The target is Hit family protein 1 from Penicillium, or possibly one domain of it. The site is one face of a long, highly charged helix, together with a neighbouring helix end and nearby loops. The binder is a nanobody.

Target sequence: MPLTPGHVLVAPRRHYEMLGDMGVQAGQEMGKWLPIISRVVTKTIFGEDPDRHWNVVQNNGARAAQVVPHVHFHIIPRPQTEGVHKPGFAMFGRGQRSELDDDEGEELSRAMRAELVQEIKRIHREEGIDLSADLVDRGKL

Starting nanobody: DVQLQESGGGLVQAGGSLRLSCAASGSDEKIVIWGWWRQAPGKEREFVARILVKRYTHLADSVKGRFTISIDSAENTLALQMNRLKPEDTAVYYCFALVEQEYWGQGTQVTVSS

Backbone model:
Amino acid sequence: MPLTPGHVLVAPRRHYEMLGDMGVQAGQEMGKWLPIISRVVTKTIFGEDPDRHWNVVQNNGARAAQVVPHVHFHIIPRPQTEGVHKPGFAMFGRGQRSELDDDEGEELSRAMRAELVQEIKRIHREEGIDLSADLVDRGKL
Amino acid sequence: DVQLQESGGGLVQAGGSLRLSCAASGSDEKIVIWGWWRQAPGKEREFVARILVKRYTHLADSVKGRFTISIDSAENTLALQMNRLKPEDTAVYYCFALVEQEYWGQGTQVTVSS
């Protein structure tokens, strides 16, 4: 499991080995969901803290550290750390491989799913785009 | 459904302490985010503190070092210990829970006199 709670993977439904193999429609769909999932993940993990930092990482090819031959985007929350010489690095610390309790993983997934439902409602209200049908298909979280 | 009931508000001198409690009933074991927001007169509701999945605590910068948030498992209550209170902390404090949807308590008044 990754070192940060809230580390999620976003992947297209169809198989593409590398990013360049995706057609325009698949790319548009991915581009739509990456910001949405990013907002959901960071709101879940950081709440109302406006100082939200995260990575979106996608690797192509073995020399670029692609281990699984399928396109997948890592969304990695980066909570504030004061370096290895300061407290607060415990459960998200570098080199610490704490088991995420199976119950904790399920609860975090439930929290993200709840936040996703709220974000879809916000998008409908504020942007006029109804994504609720896609939510049923996107139960990956 | 979840029902939330706050208690512990009141009047206190600056520098003093108060402890707020929020009792949850109903489907409270499914709460994934449990926390406190506050609203001063004429201002928007603002975040104070929360616990994510009963483990990860987060506090607003304005209260870090002075407030502590915790869950009392024996009493199934969320607590907010507020120390070194300032007049700026005067507000109605609302208990908040996220399950499948957002649930809010009725609020409890905290008044800090100078």

Residues are numbered sequentially along each chain, not by an antibody scheme, and all mutations are in the nanobody. Every structure and binding effect here is computed rather than measured.

## Position 102

What does E102→K do in CDR3? It is predicted to weaken binding. The original glutamate only grazes target Q118, yet with lysine the nanobody has no reliable placement. Charge reversal may matter, but so faint a contact explains little.

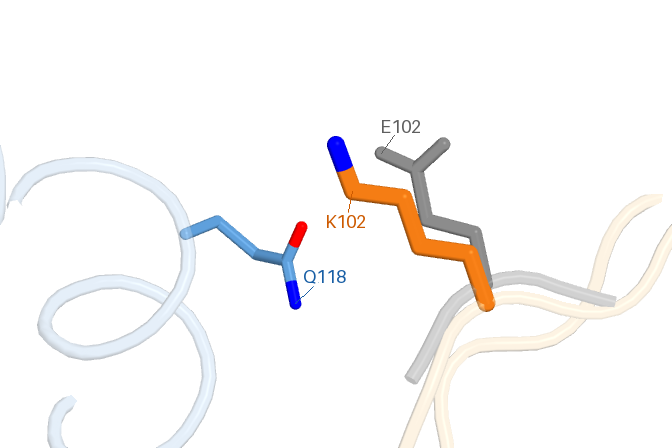
E102→K near target Q118, overlaid on the earlier pose, with the old side chain gray, the new one orange and target residues blue. Each close-up shows one of several predicted models, with close polar atoms joined by dashes; the discussion ignores those that don't recur across predictions.

## Positions 50 and 98

How does R50→K/L98→I fare? The modelled interaction gets weaker. In CDR2, R50 hydrogen-bonds to the backbone of target T44 and I45, while L98 in CDR3 rests against target A114 and E115. The variant's pose is uncertain, and either mutation could be responsible.

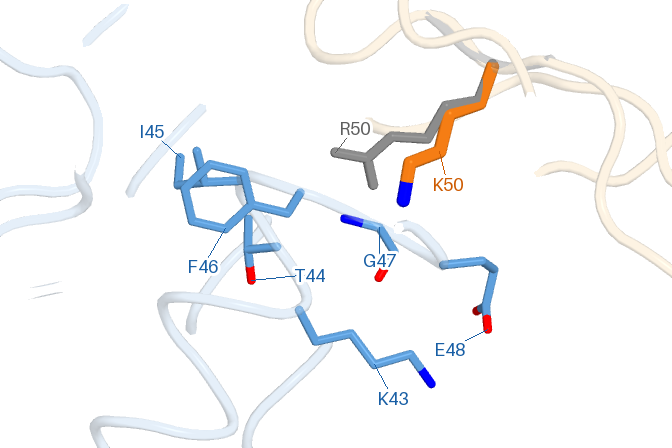
R50→K beside target K43 to E48, overlaid on the earlier pose.

## Position 98

What about L98→I alone? It underperforms in silico, again without a dependable pose. Isoleucine branches closer to the backbone than leucine, which may spoil the fit against target A114 and E115.

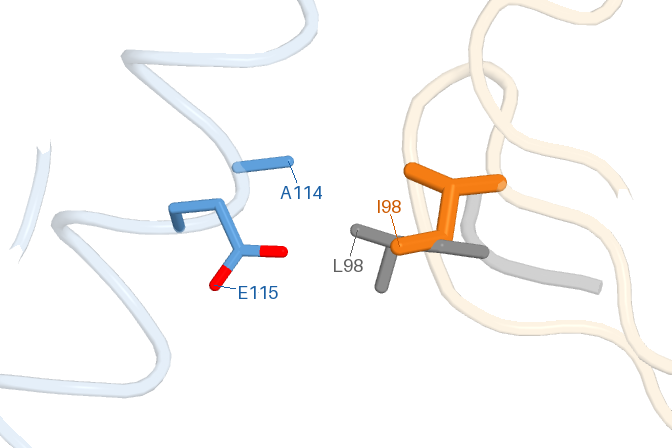
L98→I beside target A114 and E115.

## An amide at 102

What follows from E102→Q? The predicted effect is negative. Glutamine keeps glutamate's approximate shape near target Q118 but drops its charge, and no clear binding arrangement emerges. The acid may matter beyond that marginal contact.

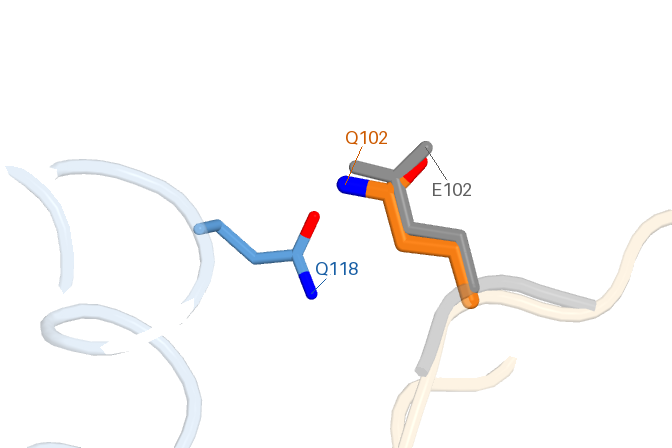
E102→Q near target Q118, overlaid on the earlier pose.

## Positions 50 and 99

How does R50→S/V99→K compare? It is expected to be a weaker binder, and its placement is unresolved. Serine is probably too short for R50's hydrogen bonds to the target backbone, while lysine adds charge in CDR3 where V99 just brushes target A114. Their effects cannot be separated.

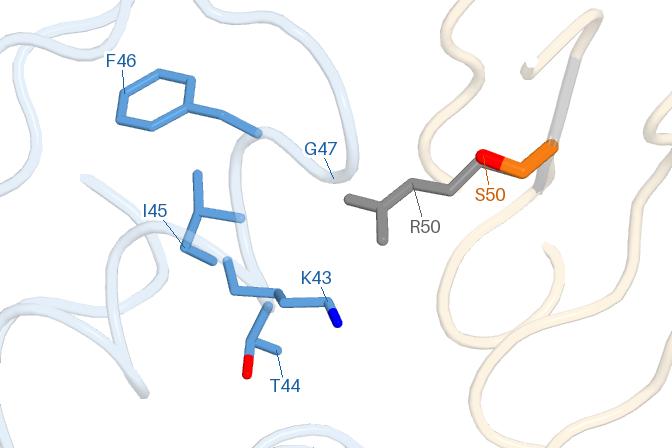
R50→S beside target K43 to G47, overlaid on the earlier pose.

## Positions 32 and 56

What happens with V32→A/Y56→P? The modelled interaction gets weaker. V32 in CDR1 lies against target R110 and A111. Y56 in CDR2 contacts target P5, F92 and E104 and hydrogen-bonds to E104. Alanine offers less surface, and proline lacks the aromatic ring and hydroxyl. Either could account for the poorly defined pose.

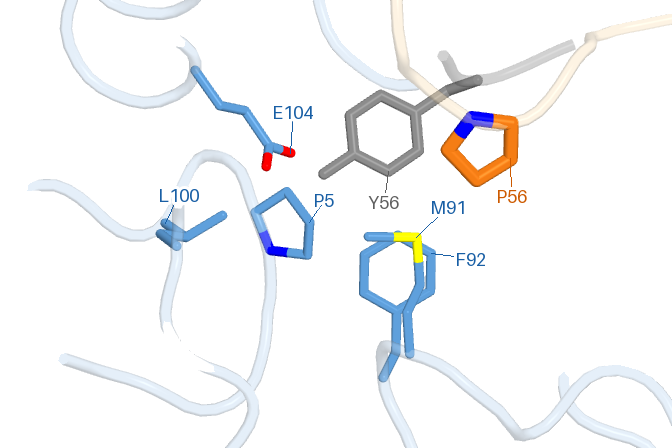
Y56→P among target P5, M91, F92, L100 and E104, overlaid on the earlier pose.

## Position 53

What does V53→I do in CDR2? It outperforms the starting design in silico and becomes the running best. Like valine, isoleucine sits against target E107 and L108, and its extra carbon plausibly fills that surface better. Elsewhere, nanobody I33 gains contact with target E115 and nanobody E102 settles against target Q118, while nanobody Y56 loses target P5.

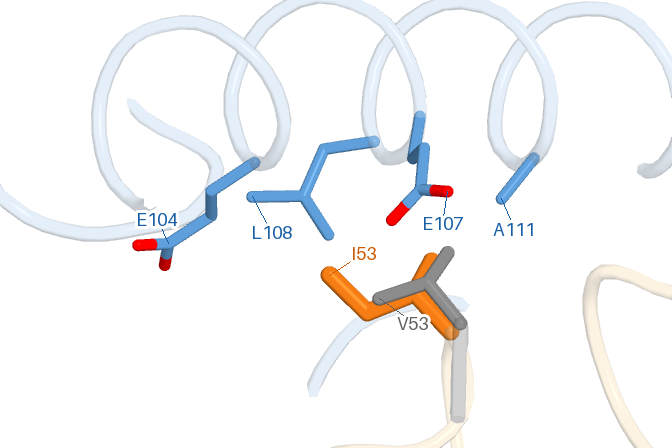
V53→I among target E104, E107, L108 and A111.

## Position 32

How does V32→Y fare with I53 in place? It is predicted to weaken binding greatly. Valine's contact with target R110 and A111 gives way to an uncertain pose. The larger ring may be hard to accommodate in this design, though no contacts are available to confirm that.

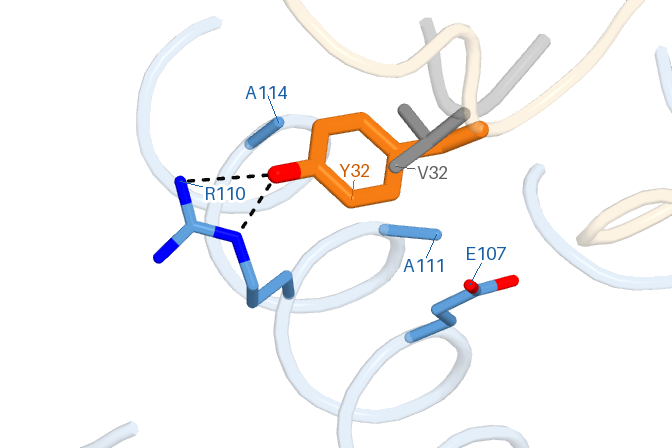
V32→Y beside target E107, R110, A111 and A114.

## Position 101

What comes of Q101→D in CDR3? The modelled interaction gets stronger, and the mutation joins I53 in the running best. Glutamine only skims target Q118, whereas aspartate forms a salt bridge with target K121, probably anchoring the loop. Backbone hydrogen bonds also appear from nanobody K30 to target R110 and from nanobody E100 to target Q118.

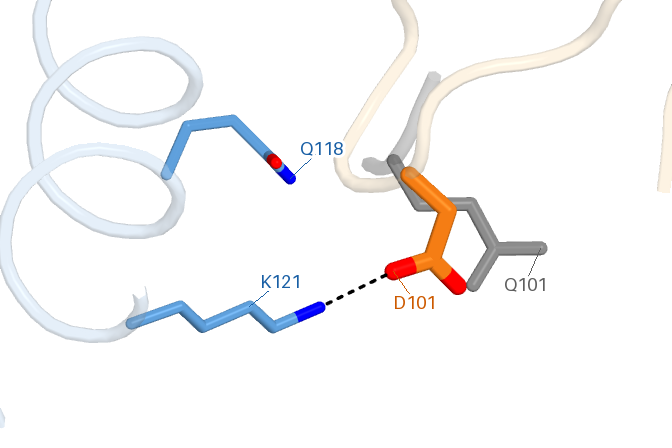
Q101→D near target Q118 and K121.

## Aspartate at 102

What is the effect of E102→D? The predicted effect is strongly negative. In the running best, glutamate leans on target Q118; with aspartate, the complex has no trustworthy pose. Aspartate keeps the charge but is shorter, so together with the lysine and glutamine results this suggests that both reach and charge matter.

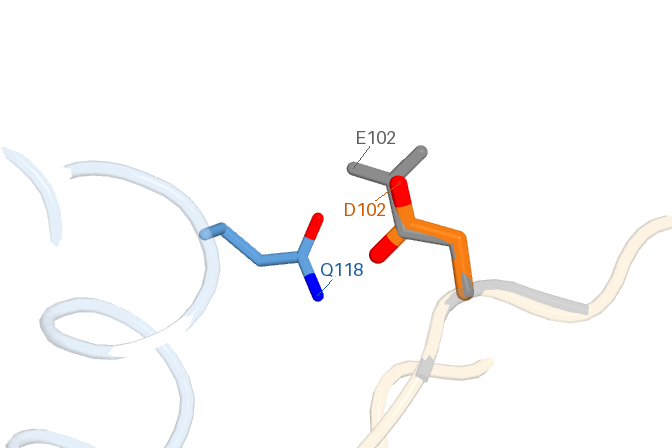
E102→D near target Q118, overlaid on the earlier pose.

## Position 32 with D101

What does V32→Y do now that D101 is present? Predicted binding is about unchanged, so the running best stays. Tyrosine meets target R110 and A111 as valine does, while nanobody K30 loses its backbone hydrogen bond to R110. Only D101 distinguishes this from the earlier tyrosine variant, so its salt bridge may steady the complex enough to tolerate the ring.

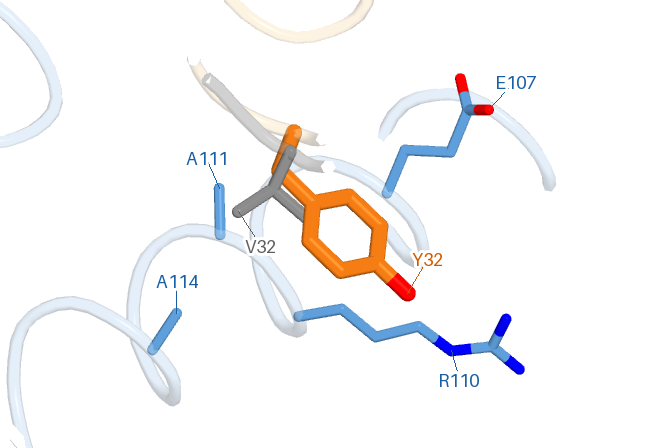
V32→Y next to target E107, R110, A111 and A114.

## Positions 32 and 58

And V32→Y/H58→N together? This variant is expected to be a stronger binder, and both mutations enter the running best. Y32 now reaches target E107 as well as R110 and A111, and nanobody I33 gains target A111, although nanobody K30's hydrogen bond is again lost. In CDR2, H58's hydrogen bond to the backbone of target I45 gives way to faint contacts between N58 and target I45, F46 and G47.

Since tyrosine alone is neutral on this background, H58→N makes the difference, perhaps by letting the nanobody settle more closely on the long helix. It is untested without Y32, so the gain may need both.

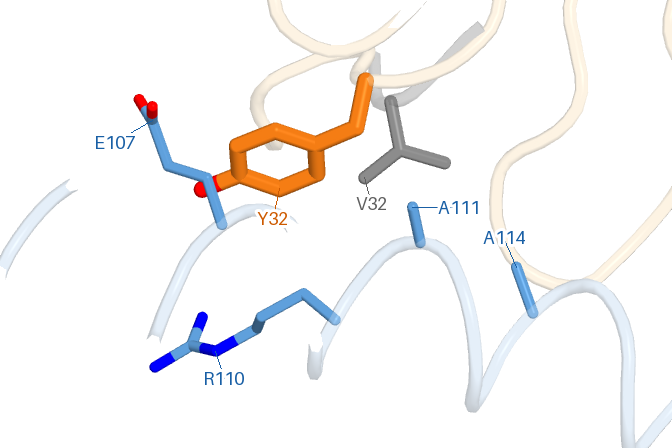
V32→Y, from the double mutant, beside target E107, R110, A111 and A114.

## Position 100

How does E100→D compare in CDR3? The predicted effect is neutral, and the mutation is not kept. E100's backbone hydrogen bond to target Q118 is replaced by glancing contacts with target V117, Q118 and K121, suggesting that this bond is dispensable.

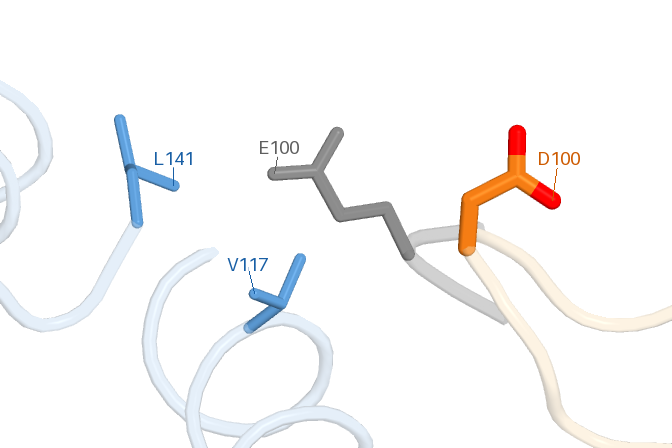
E100→D with target V117 and L141.

## Positions 55 and 100

What does R55→K/E100→D bring? It performs about as well as the running best in silico, and neither mutation is carried forward. In CDR2, lysine preserves arginine's packing and salt bridge with target E104, while D100 again makes only light contact. Either positive side chain appears to serve at 55.

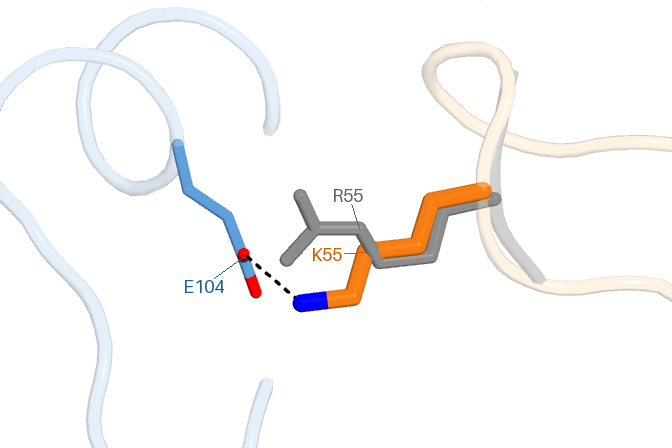
R55→K beside target E104.

## Positions 28 and 102

What happens with D28→T/E102→K? The modelled interaction gets much weaker, with no convincing pose. D28 in CDR1 has no lasting target contact, whereas E102 rests on target Q118. The lysine is the likelier cause, given its earlier result alone, but threonine may contribute.

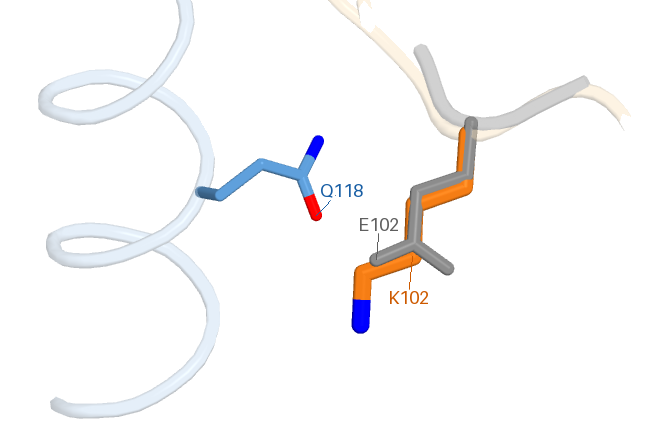
E102→K near target Q118, with the double mutant overlaid on the earlier pose.

## The overall best

The best design carries V32→Y/V53→I/H58→N/Q101→D. It is expected to be a much stronger binder than the start, though its modelled interface is only moderately certain.

Final nanobody: DVQLQESGGGLVQAGGSLRLSCAASGSDEKIYIWGWWRQAPGKEREFVARILIKRYTNLADSVKGRFTISIDSAENTLALQMNRLKPEDTAVYYCFALVEDEYWGQGTQVTVSS

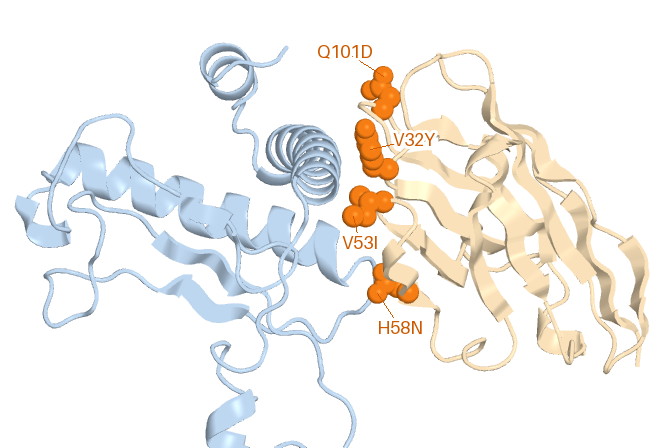
The final complex, with the target pale blue, the nanobody pale orange and side chains that differ from the start as orange spheres.

## What does this target want?

The predictions favor nonpolar and aromatic packing along the long helix, with complementary charges at its ends. Nanobody I53 covers target E104, E107 and L108, Y32 and I33 flank target A111, and L98 covers target A114, E115 and Q118. At one end, arginine or lysine at nanobody 55 pairs with target E104, which also hydrogen-bonds to nanobody Y56. At the other, nanobody D101 pairs with target K121, and nanobody E102 rests on target Q118.

Beside that helix, nanobody R50 hydrogen-bonds to the backbone of target T44 and I45, L52 packs against both and target L108, and framework W37 and F47 meet target E48. Asparagine at nanobody 58 is favored alongside Y32, and either acid serves at 100.

The predictions disfavor isoleucine at nanobody 98, lysine, glutamine or aspartate at 102, and Y32 without D101. Replacing R50 or Y56 also looks risky, although both are changed only alongside other mutations.